# Side-chain replacements in a minibinder against a blue copper protein domain

The target was a blue (type 1) copper domain-containing protein from Alphaproteobacteria, of which this sequence may be a single domain.

Target sequence: MVGEVKVDGGKRLKNLVVYLEPADAKTAAAVKHQRVTQKGRRFNPRISVIVAGGNVTYVNDEDQEIDHNVYSLSKTRKFDIGLASKGSKHTVEFTKPGVVKYYCSVHKNMDGIVVVVPSPYFAVLDKPGEFKLDGVPAGAWRLSAAITHRRYKAKPVALSITGEQPASVELRISRKRRKR

Starting minibinder: QEVKILEIEVTKDGEYYWQYVETTELVHSAKVDKDDYDFDIIFEEFEEGYDEEISKEIAKLIMKAIKKLER

This is the structural model for those sequences.
């Protein structure tokens, strides 16, 4: 299928993840493993996507004896691996779909994101725009997006995949009203 | 028992204001879009790790620090 992400007000959101969710309660097909390195006092890659039930292995891959840490305060998946020395590996499981922001407590300006999606049918967009999802099985789906900016949300779009590719589908992202 | 704010540092890097906060209990970093932020956005970045009163104080100090950077 093909589509386009449009953002109300022209906000230049970054690192969006568009994804399909089964309209019924089907089991997601794949467990995925991702590797994130800590090198150059950065998380590499900065954004990772996994299917719910998957995991991320964090590796301190520094060339020098530089300690790191990985922690998240996100309600979706709160964790703290503790102090991680050069060469250490730590695996974190993610079962709940959502956006998980994580940080290093040792070094400033060091952050990363794991986006947990409910199916393997997703695309990462550097900015709002056109996207394509290949190999989507026939059935009922909901198209949505994971967004890291706290004030923006996608309006999910119900769609059916029948084996013929539909016209371009629009996914709108709008600014939330303030909750409090 | 009482959480005290020990250090706040704000830097401008790319499209973001990066915020580093150290308290007696926790160190936490966050970032906000430099063209789309307000007190509430900053407050919510820290509310995940701190109680409401400390998060408000942090947000006030960060807003003040950002305004210094914009001068």
């Amino acid at each position: 299928m093909v589509g386009e992400v449009k953002v109300d007000g022209g906000k230049r959101l970054k690192n969006l993840v568009v994804y399909l969710e089964p309209a019924d309660a089907k089991t997601a097909a794949a467990v995925k493993h991702q590797r994130v390195t800590q090198k150059g006092r950065r998380f590499n890659p900065r954004i990772s996507v996994i299917v719910a039930g998957g995991n991320v292995t964090y590796v301190n891959d520094e060339d020098q004896e530089i300690d790191h840490n990985v922690y998240s305060l996100s309600k979706t998946r709160k964790f703290d691996i503790g102090l991680a020395s050069k060469g250490s590996k730590h695996t974190v499981e993610f079962t709940k779909p959502g956006v998980v922001k994580y940080y290093c407590s040792v070094h400033k300006n060091m952050d990363g994101i794991v986006v947990v999606v409910p199916s393997p049918y997703f695309a990462v967009l550097d900015k709002p725009g056109e996207f394509k999802l290949d190999g989507v099985p026939a059935g009922a789906w909901r198209l949505s997006a994971a967004i890291t900016h706290r004030r923006y949300k996608a309006k999910p779009v119900a769609l059916s995949i029948t084996g013929e590719q539909p016209a371009s589908v629009e996914l709108r992202i709008s600014r939330k009203r303030r909750k409090r | 028992q009482e959480v005290k704010i020990l250090e706040i540092e704000v830097t401008k890097d790319g499209e973001y204001y990066w915020q580093y906060v150290e308290t007696t209990e926790l160190v936490h970093s966050a970032k906000v879009d430099k063209d789309d932020y307000d007190f509430d956005i900053i407050f919510e970045e820290f509310e995940e790790g701190y109680d409401e009163e400390i998060s408000k104080e942090i947000a006030k100090l960060i807003m003040k620090a950002i305004k210094k950077l914009e001068r």

All structures and binding changes described here were computed by a model judging predicted interfaces, and none was measured.

## V27S and S29Q

The first variant made two replacements in the binder's third strand. Val27 had only grazed the target's Tyr71 and Ser105, and Ser29 had made similarly faint contact with the target's Tyr71 and Tyr103.

The variant was predicted to bind far better and became the best design so far. Ser27 stayed at the margin, but Gln29 lay against the target's Tyr103 and Lys108 and hydrogen-bonded to the backbone of its Cys104, His107 and Asn109. The binder's His28 also settled against the target's Tyr71. Glutamine's longer reach and its amide, which both donates and accepts hydrogen bonds, plausibly suited this target loop, although the two replacements were not tested separately.

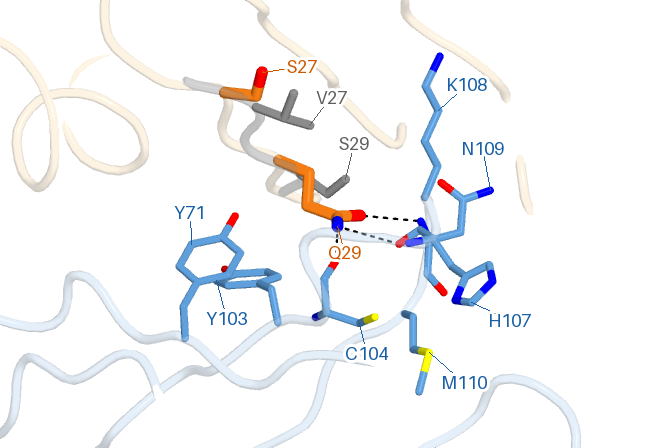
S29Q and V27S near the target's Tyr71, Tyr103, Cys104 and His107 to Met110, with old side chains gray, new ones orange and target residues blue. Here and below, any dashes link polar atoms that lie close in one sampled model; the description keeps to bonds found in a majority of the models.

## E25A, I41L and E48D

The binder's Glu25 sat in a loop without lasting target contact. In its first helix, Ile41 rested against the target's Arg151, while Glu48 touched the target's Leu73 and formed a salt bridge with Arg150.

Predicted affinity increased, and all three replacements were carried forward. Ala25 remained clear of the target. Leu41 spread across the target's His149, Arg150 and Arg151, and Asp48 kept its predecessor's partners while adding the target's Lys75. Either helix replacement could have improved the fit, but this variant alone could not apportion the credit.

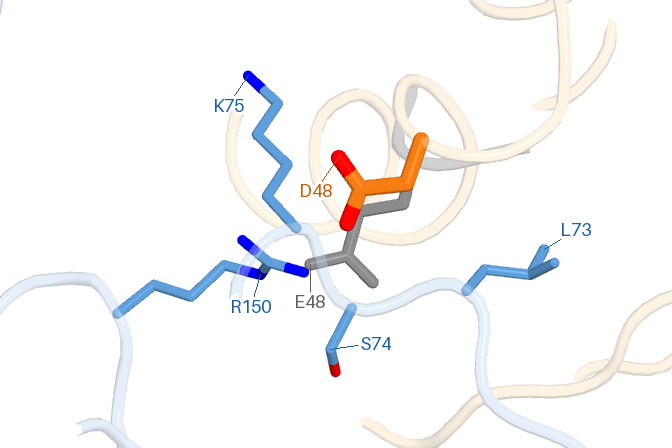
E48D beside the target's Leu73, Ser74, Lys75 and Arg150.

## Q29D

The binder's Gln29 was replaced by aspartate. It had been lying against the target's Tyr103, with a main-chain hydrogen bond to Tyr71 and further bonds to the backbone of the target's Cys104, His107 and Asn109.

This was a much poorer predicted binder, and Gln29 was kept. Of those interactions, Asp29 retained only the bond to Asn109, and the salt bridge between the binder's Glu9 and the target's Lys108 also disappeared. Aspartate is shorter than glutamine and, when charged, cannot donate a hydrogen bond to a backbone carbonyl. The site appeared to need both length and a donor.

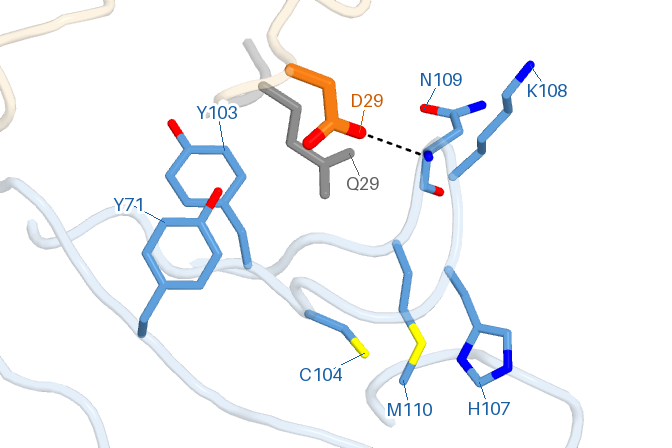
Q29D among the target's Tyr71, Tyr103, Cys104 and His107 to Met110.

## E9R, D38N and L41F

On the binder, Glu9 in the first strand had paired with the target's Lys108, and Asp38 in a loop with the target's Arg178. Leu41 had covered the target's His149 to Arg151.

Together the replacements were predicted to diminish binding greatly, and they were dropped. The model could not place the variant reliably, so its contacts could not be read. Reversing one negative charge and removing another may have been costly opposite basic residues, and phenylalanine may have been too bulky, but no single cause was established.

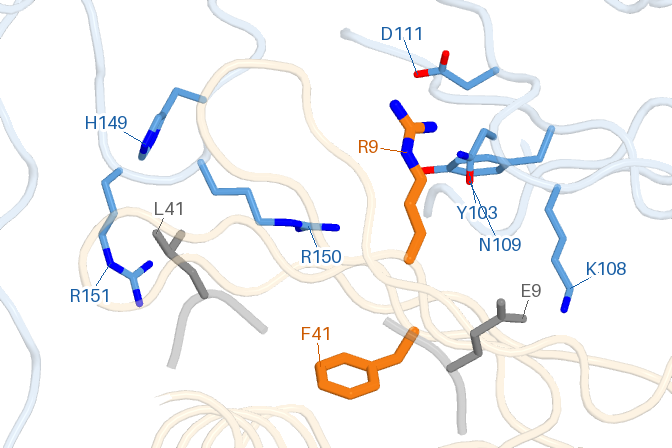
E9R and L41F, with the variant superimposed on the earlier design's pose, near the target's Tyr103, Lys108, Asn109, Asp111 and His149 to Arg151.

## L41I

This variant returned binder position 41 to isoleucine, in place of the leucine that touched the target's His149, Arg150 and Arg151.

Predicted affinity decreased sharply, so leucine stayed. Ile41 reached only Arg151. The two residues are isomers, but isoleucine branches next to the backbone, whereas leucine branches one carbon farther out. Shape therefore seemed to matter more than hydrophobicity alone, and the result suggested that I41L had contributed to the earlier gain.

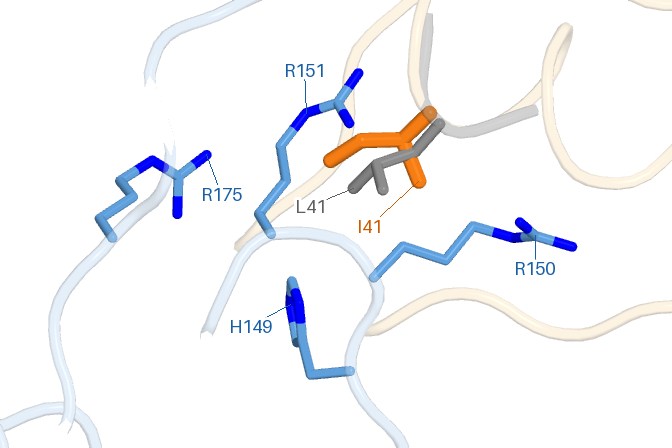
L41I beside the target's His149, Arg150, Arg151 and Arg175.

## E44D

Glu44, in the binder's first helix, had leaned on the target's Arg150 and formed a salt bridge with Arg151. The replacement shortened it by one methylene group.

The variant was a better predicted binder and took over as the best design so far. Asp44 preserved both interactions and added a main-chain hydrogen bond to the target's Arg150. In the nearby binder loop, Asp36 exchanged a hydrogen bond to the target's His149 for one to Tyr152, and Asp38 paired with the target's Arg175. Some contacts on the strand side were lost, but the shorter acid probably let the helix sit more snugly.

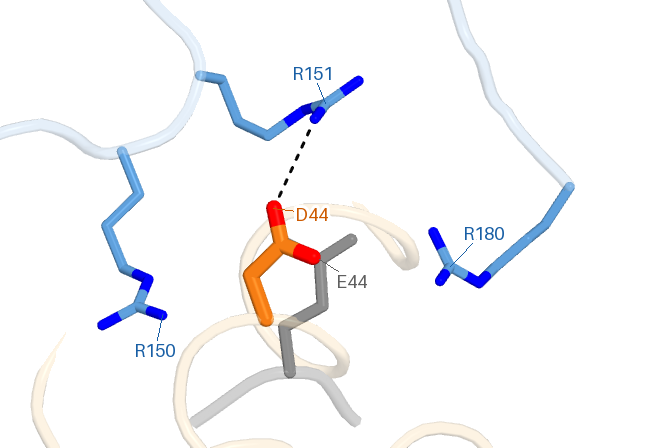
E44D with the target's Arg150, Arg151 and Arg180.

## G49A

Gly49, also in the binder's first helix, had just brushed the target's Leu73. Alanine added a methyl group there.

The design was predicted to bind much worse, and glycine was retained. Ala49 did make firmer contact with Leu73, but the binder's His28 lost its hydrogen bond and packing with the target's Tyr71, and its Trp18 left the target's Asn109. Although alanine generally favors helices, the extra bulk may have shifted the binder enough to disturb more valuable contacts.

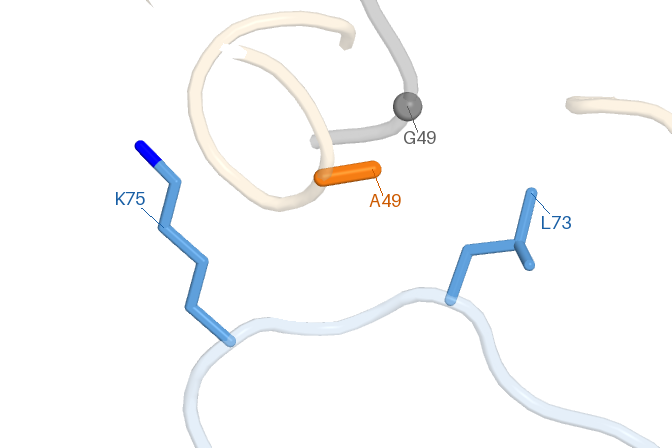
G49A next to the target's Leu73 and Lys75.

## D44E, D48E and D51E

Three binder aspartates were lengthened to glutamate. Asp44 had engaged the target's Arg150 and Arg151, Asp48 the target's Leu73 and Arg150, and Asp51, in a loop, had no persistent partner.

A large decrease in predicted affinity followed, and the aspartates remained. Glu44 only skimmed Arg150, Glu48 kept its salt bridge but moved from Leu73 to the target's Ser74, and Glu51 stayed free. The binder's Asp36 also lost its hold on the target's Tyr152. Since the charge was unchanged, length was the likely problem, in keeping with the earlier comparison at position 44.

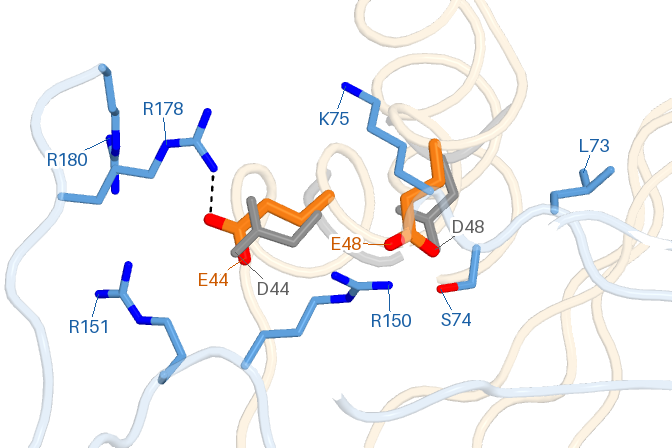
D48E and D44E near the target's Leu73 to Lys75, Arg150, Arg151, Arg178 and Arg180.

## K68E

Lys68, in the binder's second helix, had made no regular contact with the target. Glutamate reversed its charge.

The replacement was predicted to boost binding and was carried forward. Glu68 did not touch the target either, so direct contacts did not explain the result. A more negative binder may have been better attracted at long range to the target's lysine- and arginine-rich surface.

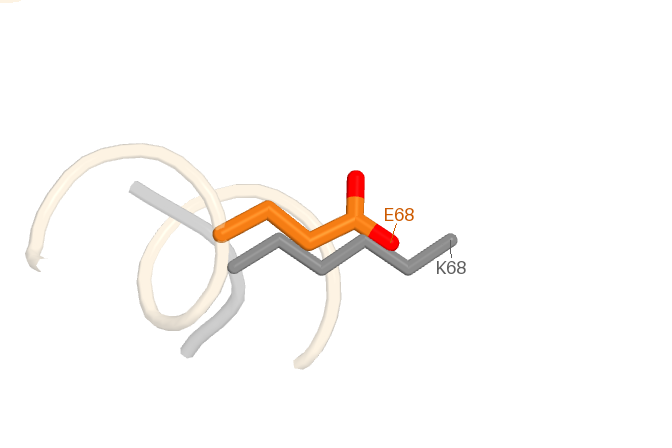
K68E, with no target residue near enough to be shown.

## D40S

Serine replaced Asp40 in the binder's first helix. The aspartate had rested on the target's Arg151, hydrogen-bonded to the backbone of Lys179 and formed a salt bridge with Arg180, at the target's C-terminal end.

The variant was a far poorer predicted binder and was set aside. Ser40 still touched Arg151 and found a hydrogen bond to the target's Arg178, but the links to Lys179 and Arg180 were gone. A neutral hydroxyl was apparently a weak substitute for a carboxylate among so many positive charges.

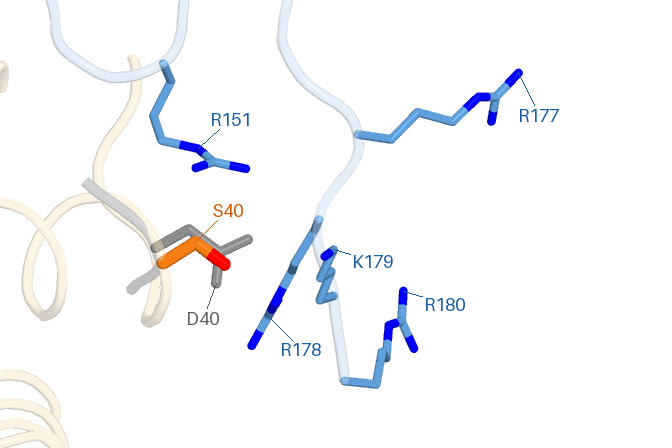
D40S with the target's Arg151 and Arg177 to Arg180.

## E9Q and D44R

The binder's Glu9 had formed a salt bridge with the target's Lys108. Its Asp44 had contacted the target's Arg150 and by this stage paired with both Arg151 and Lys179.

Predicted affinity fell steeply, and neither replacement was kept. Gln9 had no lasting partner. Arg44 made several contacts, including a hydrogen bond to the backbone of the target's Arg177, but brought its positive charge close to the target's Arg151, Lys176 and Lys179. Lost salt bridges and new repulsion probably outweighed those contacts, though each replacement's share was unresolved.

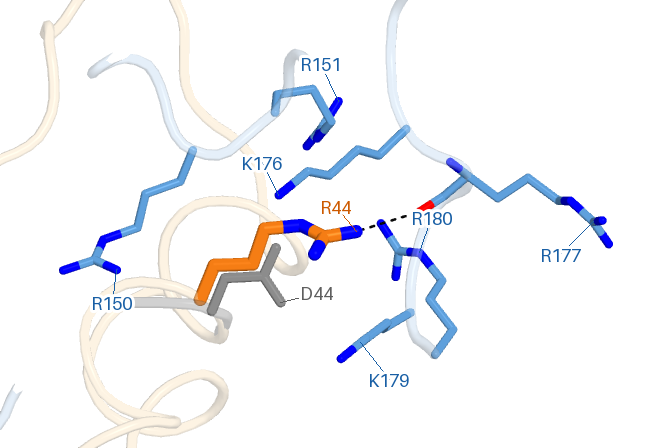
D44R among the target's Arg150, Arg151, Lys176, Arg177, Lys179 and Arg180.

## E9Y, D13Y and D48N

This variant exchanged three binder acids for neutral residues. In the first strand, Glu9 had paired with the target's Lys108 and Asp13 had touched the target's Asn109. Asp48 had met the target's Leu73 and Arg150.

It was predicted to bind far worse, leaving the best design so far unchanged. Tyr9 lay against Lys108, Tyr13 only grazed the target's Arg42, and Asn48 touched the target's Lys75 without the bridge to Arg150. The binder's Trp18 also lost its contacts. The combined loss of negative charge was a plausible cause, as was the bulk of the tyrosines.

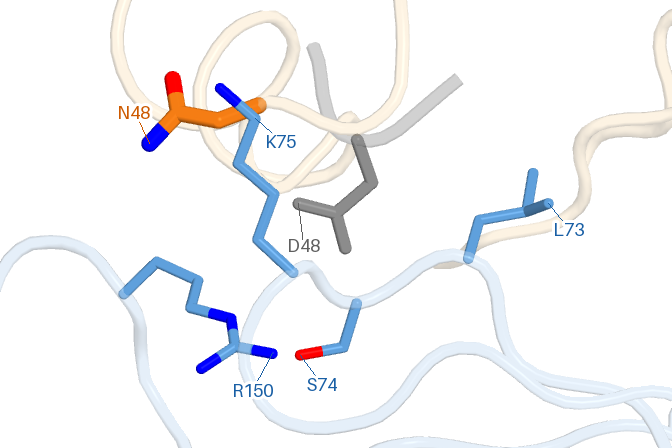
D48N near the target's Leu73, Ser74, Lys75 and Arg150.

## W18L

Trp18, in the binder's second strand, had lain against the target's Lys108 and Asn109 before being replaced by leucine.

The replacement was predicted to diminish binding markedly, and tryptophan stayed. Leu18 made no sustained contact, and the binder's His28 lost its hydrogen bond to the target's Tyr71. The broad indole ring probably spanned a gap to the target loop that the smaller leucine could not.

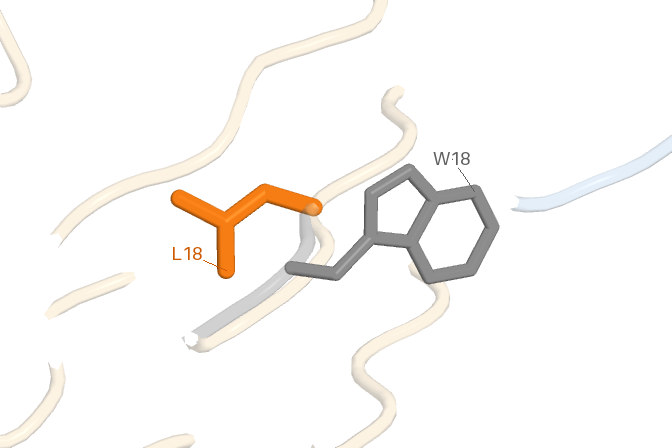
W18L, with the old binder superimposed on the new pose and no target residue near enough to be shown.

## D36F

Asp36, in the loop before the binder's first helix, had touched and hydrogen-bonded to the target's His149 and Tyr152 and formed a salt bridge with Arg175.

With phenylalanine there, predicted affinity decreased greatly, and the variant was discarded. No dependable binding arrangement emerged. A large nonpolar ring can supply neither the charge nor the side-chain hydrogen bonding of aspartate, which suggested that this polar site was an anchor for the interface.

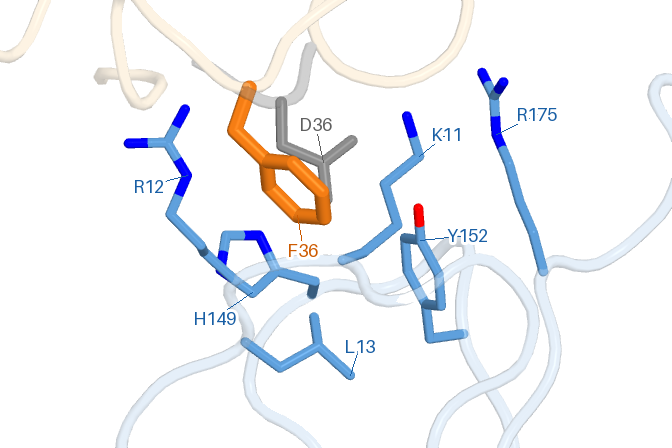
D36F near the target's Lys11 to Leu13, His149, Tyr152 and Arg175.

## D44K

Here lysine alone replaced the binder's Asp44, which had bonded to the target's Arg150 and paired with Arg151 and Lys179.

The result was a much poorer predicted binder, so aspartate was retained. Lys44 lost the salt bridges and kept only a faint touch on Arg150. Taken with the glutamate and arginine variants, this pointed to a site that preferred a side chain both short and negative.

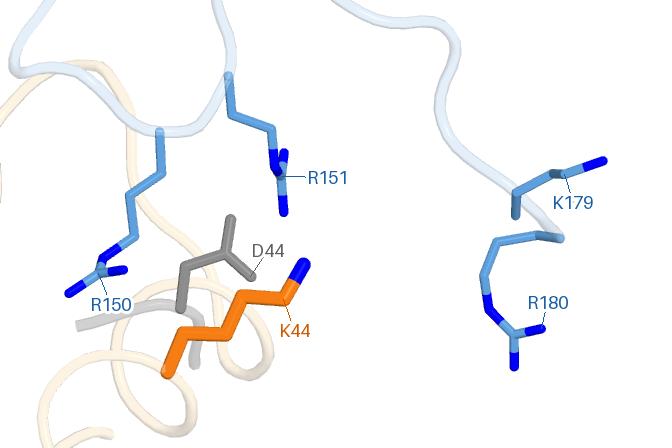
D44K beside the target's Arg150, Arg151, Lys179 and Arg180.

## D13W, E15K and D36R

The binder's Asp13 had touched the target's Asn109, and Glu15, in the following loop, had paired with the target's Lys14. Asp36 had engaged the target's His149, Tyr152 and Arg175.

This combination was predicted to bind much worse and was not adopted. Its placement on the target was too uncertain to interpret. Both charge reversals occurred at former salt bridges and could have caused repulsion, but their effects could not be separated from that of the tryptophan.

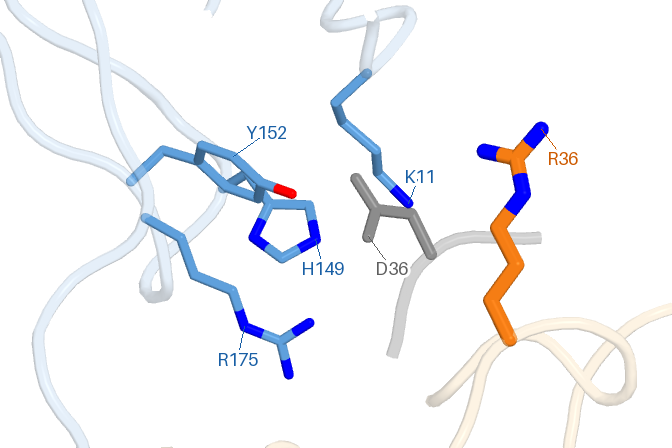
D36R with the target's Lys11, His149, Tyr152 and Arg175.

## D36F, D51E and S55V

Phenylalanine again replaced the binder's Asp36, the partner of the target's His149, Tyr152 and Arg175. The binder's Asp51 and Ser55, the latter in its second helix, had no regular target contacts.

Predicted affinity dropped heavily, and the replacements were abandoned. Once more the model found no trustworthy pose. D36F had done the same alone and was probably sufficient, so little could be learned about the other two replacements.

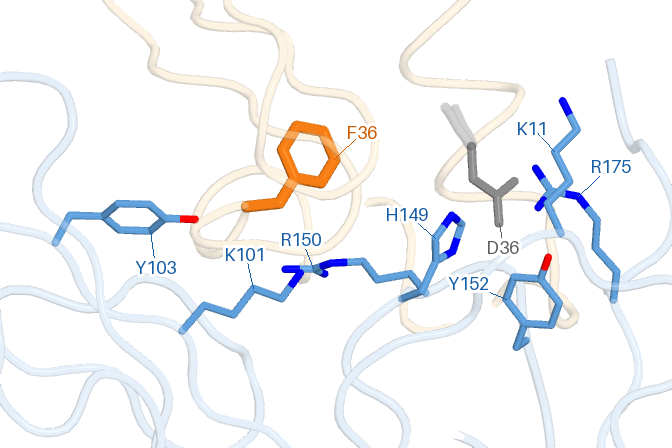
D36F, with the variant superimposed on the earlier design's pose, near the target's Lys11, Lys101, Tyr103, His149, Arg150, Tyr152 and Arg175.

## D48E

The binder's Asp48, which touched the target's Leu73 and formed a salt bridge with Arg150, was lengthened to glutamate on its own.

The variant was predicted to bind far worse, and Asp48 was kept. Glu48 had the same partners, so local contacts did not account for the loss. Elsewhere, the binder's Trp18 left the target's Lys108, its Asp33 lost a salt bridge to the target's Lys14, and other contacts formed. The longer side chain may have nudged the whole binder into a less favorable position.

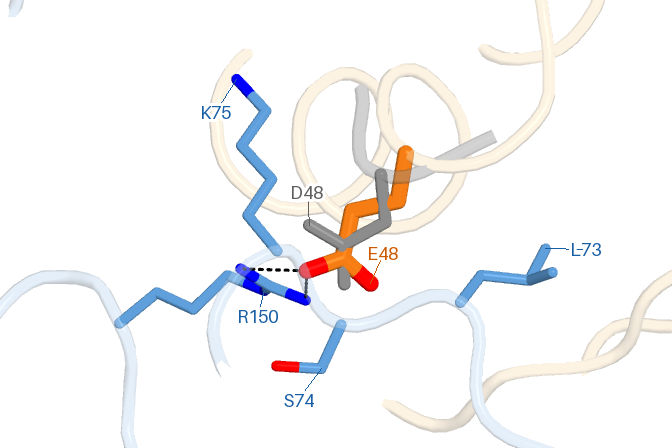
D48E with the target's Leu73, Ser74, Lys75 and Arg150.

## The resulting design

The best design overall carried E25A, V27S, S29Q, I41L, E44D, E48D and K68E. It was predicted to bind far better than the starting minibinder, with a confidently modelled interface.

Final sequence: QEVKILEIEVTKDGEYYWQYVETTALSHQAKVDKDDYDFDLIFDEFEDGYDEEISKEIAKLIMKAIKELER

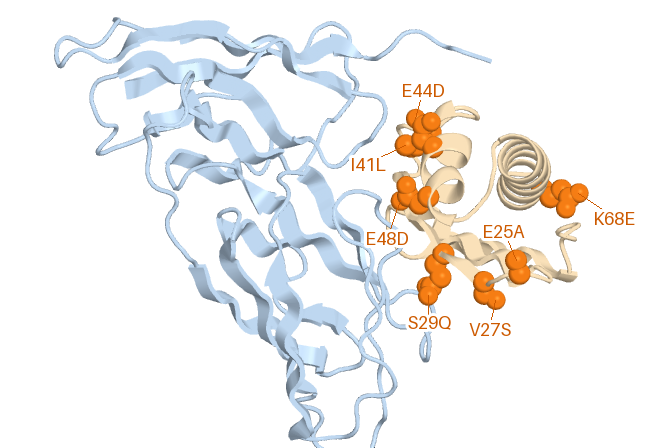
The whole final complex, with the target pale blue, the binder pale orange and side chains that differ from the start shown as orange spheres.

## What the predictions favored for this target

The predictions favored an acidic binder with closely fitted side chains. Aspartates at binder positions 36, 40, 44 and 48 met the basic surface formed by the target's Arg150, Arg151, Arg175, Lys179 and Arg180, and at 44 and 48 the shorter acid was preferred to glutamate. The binder's Glu45 paired with the target's Lys101 and Arg150 but was never varied, and Glu9 paired with the target's Lys108 but was replaced only in combinations. Negative charge was also favored away from the interface, at binder position 68.

Among the uncharged binder residues, the model preferred leucine at 41 against the target's His149 to Arg151, glutamine at 29 to reach the target's Tyr103 and the adjoining loop backbone, and tryptophan at 18 over the target's Lys108 and Asn109. Glycine at 49 was favored beside the target's Leu73. The changes to avoid, by these predictions, were neutralizing or reversing the interface acids, lengthening those at 44 and 48, shortening the side chains at 18 and 29, branching next to the backbone at 41, and adding bulk at 36 or 49.